The binder covers a patch of the bacterial chaperone NapD made mainly of neighboring β-strands and a short loop, a surface that mixes hydrophobic side chains with charged and polar ones. The binder is a nanobody, numbered sequentially along its chain and not by an antibody scheme. All structures and changes in binding described here are computed, and none has been measured.

Target sequence: MNLCSMVLNARPAQAAAVRTRLEAIEGVEVHAVSDTGRLVLTLEHPDRTYYAETMMQMHNVAGVLSAALIYEFHDEQEVTQKEVSQ

Starting nanobody: EVQLVESGGGLVQPGGSLRLSCAASGRTFSSYIVAWFRQAPGQEREFVAGISRSGDKILYADSVRGRFTNSRDNSKNTLYLQMNSLRAEDTAVYYCAATDLDSLPPGMRAPLYDYWGQGTLVTVSS

Modelled complex:
Amino acid sequence: MNLCSMVLNARPAQAAAVRTRLEAIEGVEVHAVSDTGRLVLTLEHPDRTYYAETMMQMHNVAGVLSAALIYEFHDEQEVTQKEVSQ
Amino acid sequence: EVQLVESGGGLVQPGGSLRLSCAASGRTFSSYIVAWFRQAPGQEREFVAGISRSGDKILYADSVRGRFTNSRDNSKNTLYLQMNSLRAEDTAVYYCAATDLDSLPPGMRAPLYDYWGQGTLVTVSS
């Protein structure tokens, strides 16, 4: 299983639309949005090729101004062993 | 935009208690998710506890759950951390941090926070 968390930036007025576009991507969940247009998401997917390509394409999603990786985790076991609400 | 100042750190014996405060000034405190982080020498800052804008959702790191209580008083622009049953491994500089995110994301990591205090040292020594 492959997992990352990313922060993407969009214009505040477009953040809701960008969230919708991001959530349409398989394996992506948007967890939070800031008043300044920051979106915090996770990408989780078992296929390493899909995962890597999707991560690389985040900045190309319409309305995304920038993208930065927060953390990354790769495990042969289920990711749920590691990711618990803190 | 918001300025944060921690206080309440000090030297305490194992099993003891301390209460940390984080005073906020500048922009409206209630508009921020606020959190405590800590950093031991040679370590990265680690999440300790976070609390939602209204205070209705609180998250704790596993290492402190059941021993620490995070709370906020939006009328006083203050975040609190009550630390009980302190252990040597709790020794660190404790930081207050704030972000304008609308909810607490999983994996509460330091890069998600834009505003930071200067830190207050907690030493737990036998």

At the start, nearly all contact comes from the nanobody's CDR3 loop, while R53 in CDR2 adds a salt bridge to target D35. Each design is made from, and compared with, the best one so far, called the reference. Edits always name binder residues.

The first design makes the edit P105W in CDR3, where proline rests against target V40. Against the starting reference, it likely wins on binding. The pose shifts and tryptophan reaches target H31 and A32 as well as V40, although binder S103, P106 and R109 each give up a contact. The broad indole ring probably covers the strands better than proline can. W105 is carried forward.

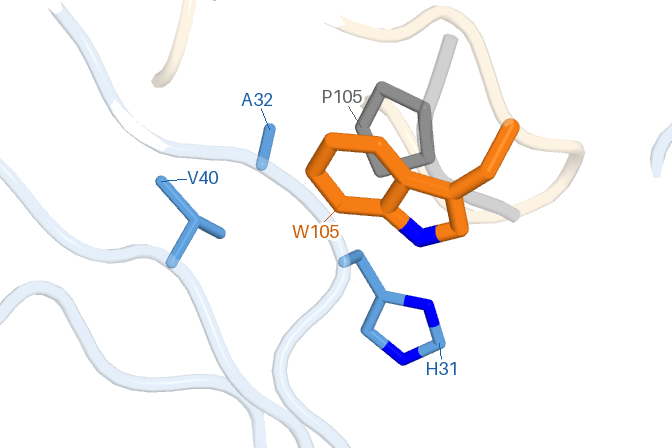
P105W beside target H31, A32 and V40, with the old binder laid onto the new pose; the old side chain is gray, the new one orange and the target's residues blue. Dashes in these pictures mark polar contacts in a single prediction; the text counts only contacts that most of the models share.

L101I changes a CDR3 leucine that lies against target A32, S34 and V40. Taken on its own, the edit appears to disfavor binding strongly, and the model cannot place the nanobody reliably. Isoleucine is the same size as leucine but branches next to the backbone, which may fit this site poorly. Leucine stays.

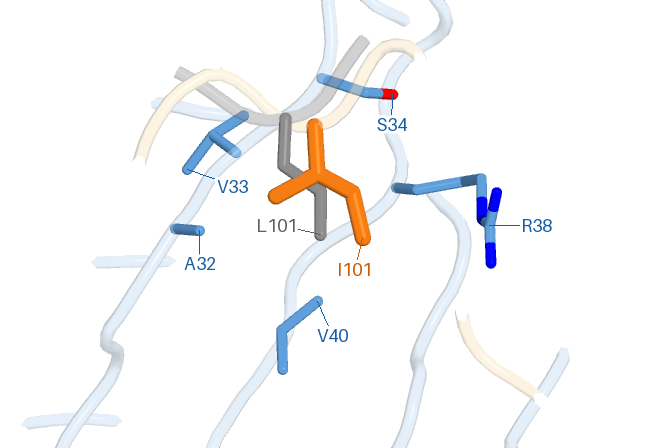
L101I with target A32, V33, S34, R38 and V40.

The next design combines K57N and I58Q, at CDR2 positions with no lasting target contact, and G107E, at a CDR3 glycine that grazes target Y71. For this combination, predicted binding is lower. Glutamate settles against Y71 in a shifted pose, while the CDR2 positions still make no stable contact. The contacts do not explain the decline, and none of the edits is kept.

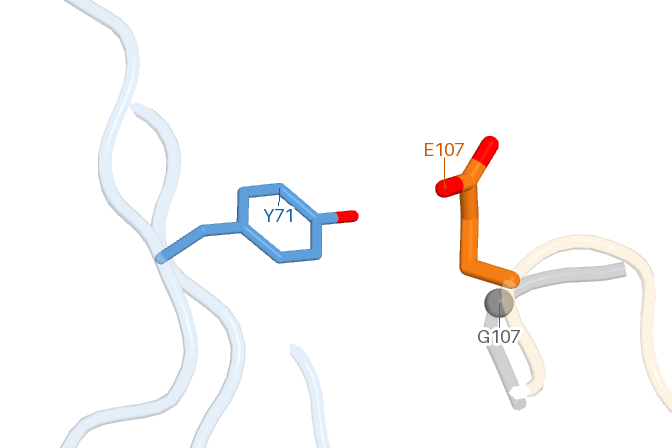
G107E and target Y71, with the old binder laid onto the new pose.

Another design joins L59I, at a CDR2 position without stable contact, to G107L near target Y71 and L112K, which replaces a CDR3 leucine touching target V40 and I70. Modeled together, they appear to impair binding severely, and no dependable complex emerges. A charged lysine on a hydrophobic patch is a plausible cause, though the other edits may contribute.

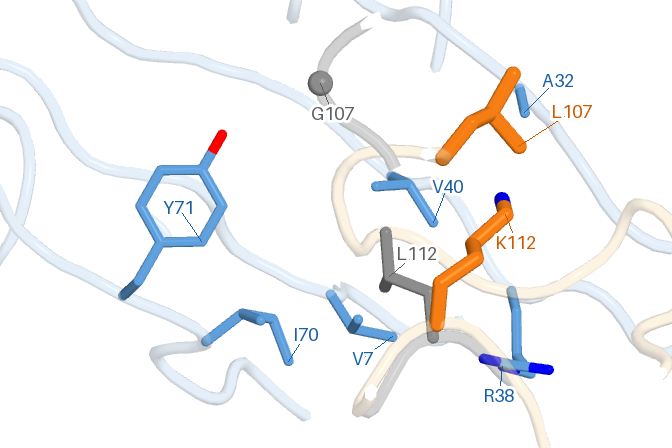
L112K and G107L laid onto the earlier design's pose, with target V7, A32, R38, V40, I70 and Y71.

R109P replaces a CDR3 arginine that leans on target Y71. It is likely a major setback, with the nanobody's position left uncertain. Proline cannot extend along an aromatic ring as arginine does, and it restricts the backbone, so both the contact and the loop's shape may suffer. Arginine is retained.

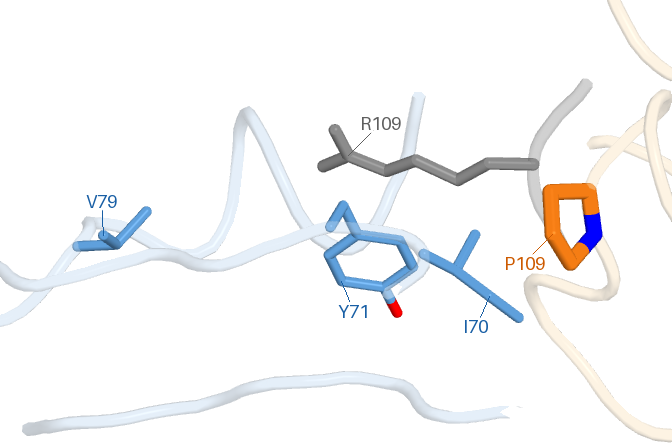
R109P with target I70, Y71 and V79.

P111A trims a CDR3 proline in contact with target I70. Against the reference, it likely ties on binding. Alanine makes no persistent contact, which suggests that the proline's contact contributes little. The reference is unchanged.

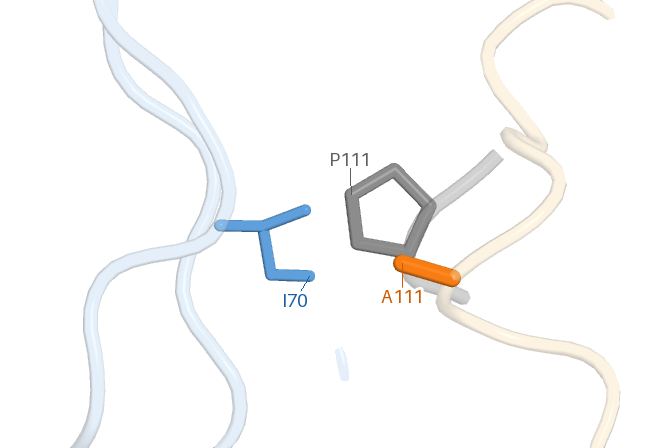
P111A with target I70.

Three CDR3 edits come next: T99I, D102P and W105Y. T99 brushes target R38, D102 pairs backbone to backbone with target V33, and W105 covers target H31, A32 and V40. Taken together, the edits appear to disfavor binding heavily, and no convincing arrangement is found. Proline has no backbone NH to donate and could break the pairing with V33, but its effect is not isolated. The set is dropped.

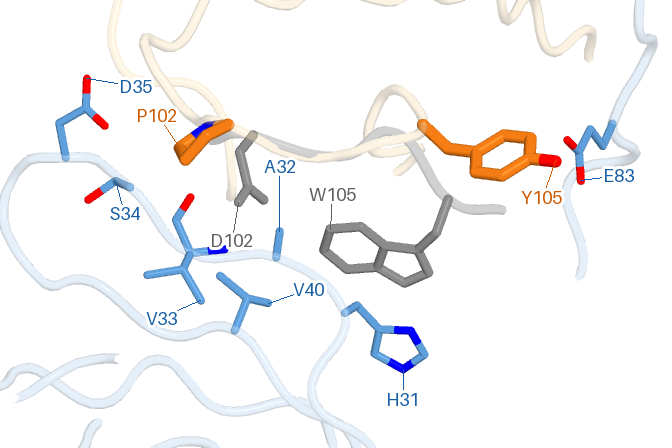
W105Y and D102P laid onto the earlier design's pose, with target H31, A32, V33, S34, D35, V40 and E83.

L101F, D102Y and W105F change the residues facing target A32, S34 and V40, target V33, and target H31, A32 and V40, respectively. For this trio, predicted binding is far lower, and the complex is too uncertain to read contacts from. Closely spaced rings may crowd one another, or the tryptophan may be missed. The design cannot tell these possibilities apart and is set aside.

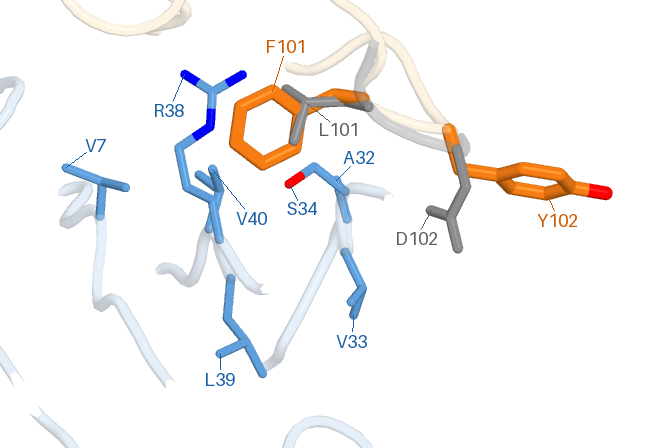
L101F and D102Y with target V7, A32, V33, S34, R38, L39 and V40.

G107R alters only the glycine that skims target Y71. In the model, it appears to impair binding greatly, leaving no trustworthy placement. Glutamate and leucine here also belong to designs predicted to bind less well, so the loop may need glycine's flexibility or small size. Only arginine is tested alone, and glycine stays.

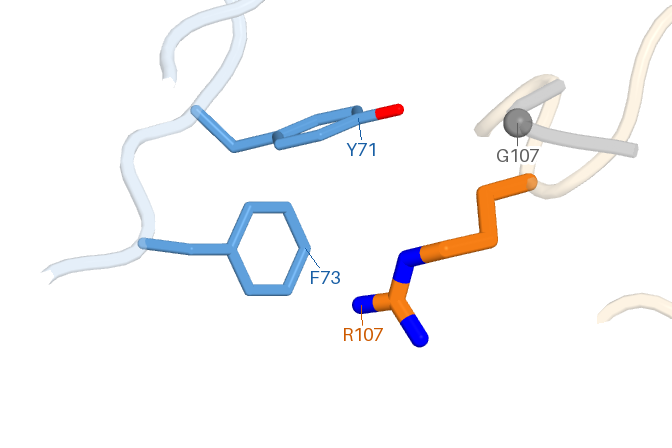
G107R with target Y71 and F73.

L101F now appears by itself, replacing the leucine against target A32, S34 and V40. It is likely an improvement. Phenylalanine keeps those contacts and adds target V33, R38 and L39, while binder W105 gains a hydrogen bond to target H31. A flat ring probably fills this site more completely than either leucine or isoleucine. The earlier trio's poor prediction therefore seems to arise from its other edits or from their combination. F101 enters the reference.

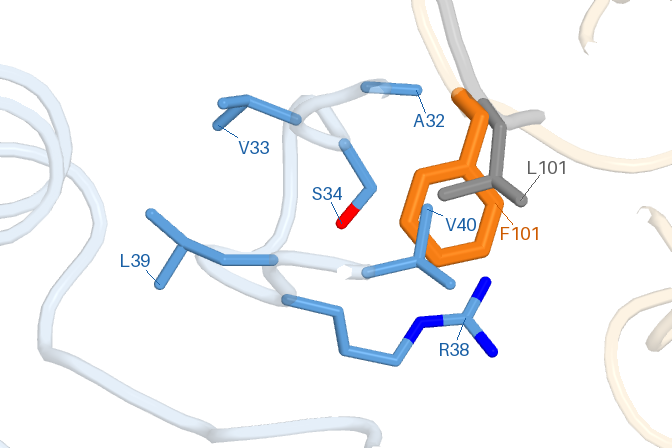
L101F with target A32, V33, S34, R38, L39 and V40.

D100K reverses a charge in CDR3. The aspartate touches target S34, hydrogen-bonds to the backbone of D35 and T36, and forms a salt bridge with R38, but it also sits near the like charge of D35. Against the reference, the edit likely loses on binding by a wide margin, and the model finds no settled complex. Any attraction between lysine and D35 is probably outweighed by losing the carboxylate's bonds and bringing a positive charge toward R38.

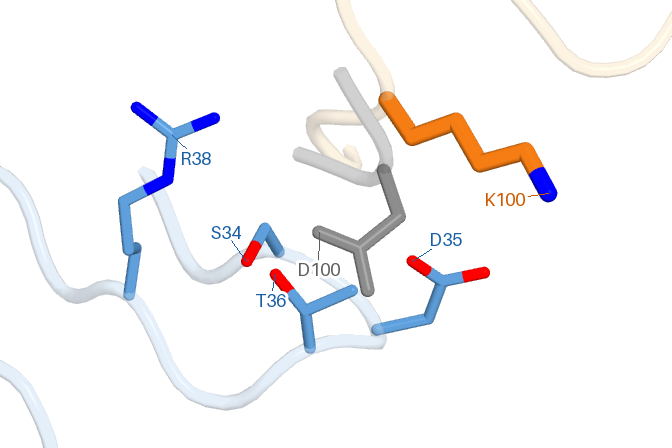
D100K with target S34, D35, T36 and R38.

D102Q edits the aspartate that lies against target V33 and hydrogen-bonds to its backbone. On its own, it appears to favor binding. Glutamine preserves the backbone pairing, touches target S34 and hydrogen-bonds to target D35, while binder D100 loses its contact with S34. A longer, neutral amide can donate a hydrogen bond to an acid that aspartate would repel, which plausibly explains the gain. Q102 is carried forward.

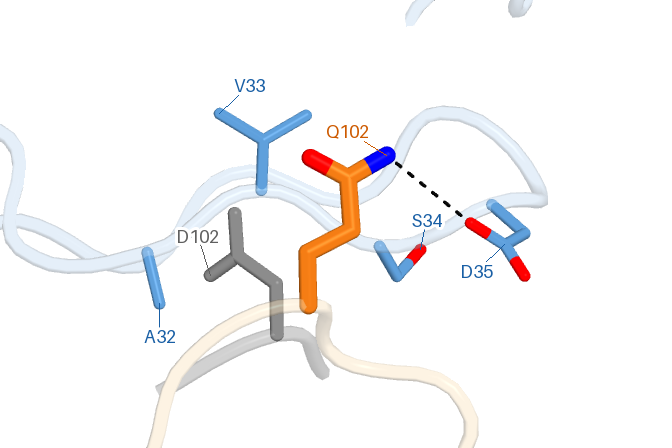
D102Q with target A32, V33, S34 and D35.

The next design combines S103D, P111V and Y113F, all in CDR3. S103 only just reaches target H31 and A32, and neither P111 nor Y113 has a stable contact in this reference. For the combination, predicted binding is higher. D103 remains marginal, V111 grazes target I70, and F113 still has no lasting contact. Nearby, binder W105 gains contact with target A32 and P106 with H31, while W105 loses its hydrogen bond to H31 and its contact with T42, and Q102 leaves S34. The loop may sit a little differently, but the contacts give no clear explanation and no single edit can be credited. All three are kept.

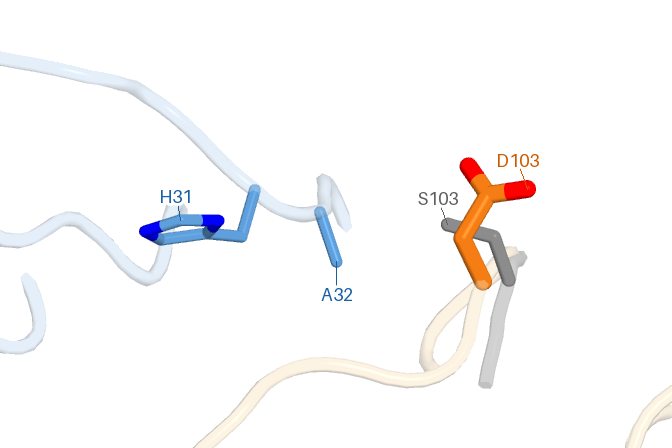
S103D with target H31 and A32.

D100Y replaces an aspartate that now lies against target D35, pairs with its backbone, hydrogen-bonds to T36 and bridges to R38. As modeled, the edit appears to impair binding sharply. Tyrosine retains only the backbone pairing with D35. A bulky, neutral ring apparently cannot stand in for a compact carboxylate at this polar loop.

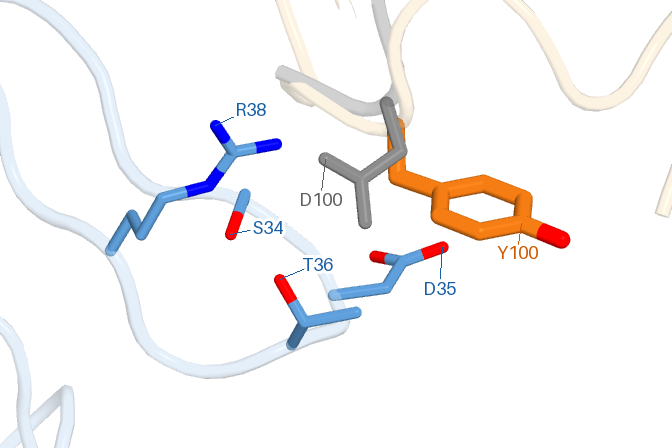
D100Y with target S34, D35, T36 and R38.

L112I changes the leucine nestled against target V7, V40 and I70. It is likely a setback. Isoleucine makes a backbone hydrogen bond to target R38 but loses the hydrophobic contacts, and binder P106 leaves target H31. Branching near the backbone probably keeps it from reaching the patch that leucine covers, so L112 remains.

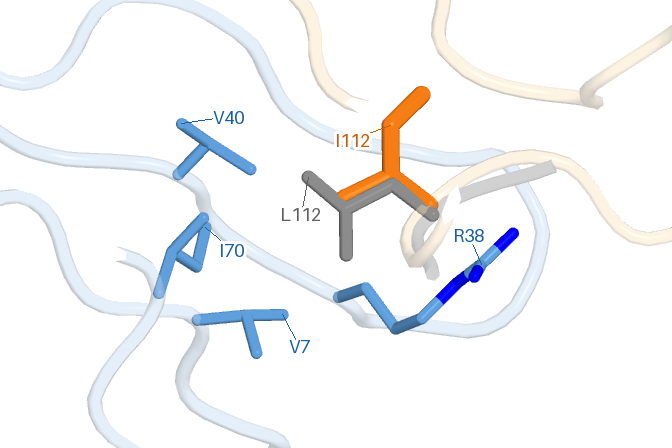
L112I with target V7, R38, V40 and I70.

D100A cuts the aspartate that engages target D35, T36 and R38 down to a methyl group. Against the reference, it likely loses badly on binding. Only the backbone pairing with D35 survives at this position, the pose shifts, and binder F101 and L112 lose contact with target L39 and V40, respectively. Since lysine, tyrosine and alanine all fare poorly, the common cause is probably the missing carboxylate.

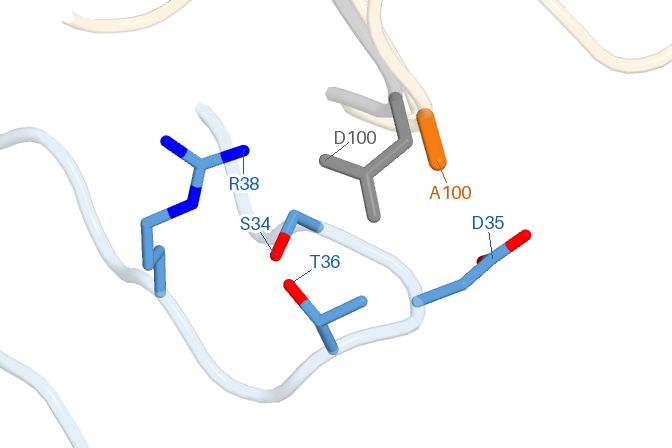
D100A with target S34, D35, T36 and R38.

F101L and D103S restore starting residues, and D114N accompanies them in CDR3. F101 spreads across target A32 to S34 and R38 to V40, D103 skims target H31 and A32, and D114 forms a salt bridge with target R38. Together, the edits appear to disfavor binding strongly. Leucine reaches only A32, S34 and V40, serine touches A32, and asparagine holds R38 by a hydrogen bond alone. Binder W105, P106 and L112 also lose contacts. The smaller residue at 101 fits the earlier single-edit comparison, and the lost salt bridge may add to the cost, but their shares cannot be separated. The reference stands.

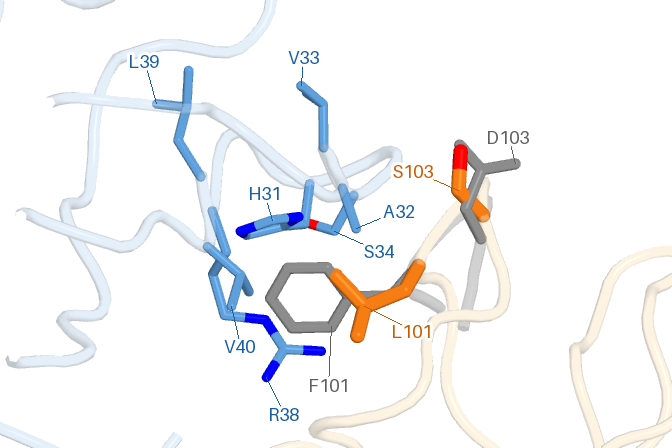
F101L and D103S with target H31, A32, V33, S34, R38, L39 and V40.

The best design overall carries L101F, D102Q, S103D, P105W, P111V and Y113F. It is predicted to bind far better than the starting nanobody, and its interface is modeled with confidence.

Final nanobody: EVQLVESGGGLVQPGGSLRLSCAASGRTFSSYIVAWFRQAPGQEREFVAGISRSGDKILYADSVRGRFTNSRDNSKNTLYLQMNSLRAEDTAVYYCAATDFQDLWPGMRAVLFDYWGQGTLVTVSS

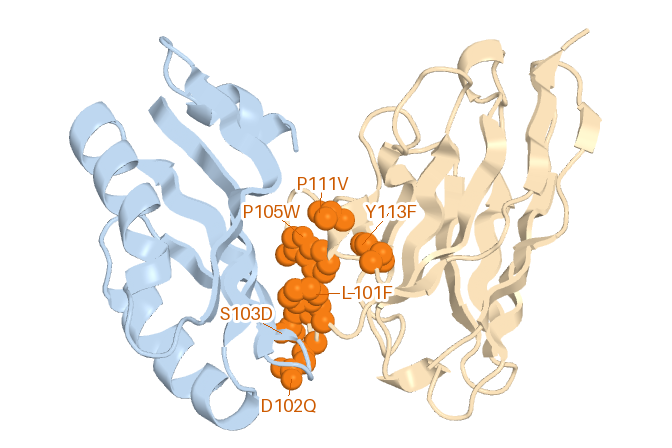
The whole final complex, with the target pale blue, the binder pale orange and the side chains that differ from the start as orange spheres.

On this target, the predictions favor a CDR3 that covers the strands with large hydrophobic side chains and meets the adjoining loop with polar ones. They favor phenylalanine at binder 101 and tryptophan at 105, over target A32 and V40, and leucine at 112, against target V7, V40 and I70. At 100 they favor aspartate, engaging target T36 and R38, and at 102 glutamine, which pairs with the backbone of target V33 and bonds to D35. Binder R109 stays against target I70 and Y71. The salt bridges from binder R53 to target D35 and from binder D114 to target R38 persist, though neither is tested alone, and position 111 seems tolerant. The predictions argue against isoleucine at 101 or 112, proline at 109, a large side chain in place of G107, and removal of the carboxylate at 100.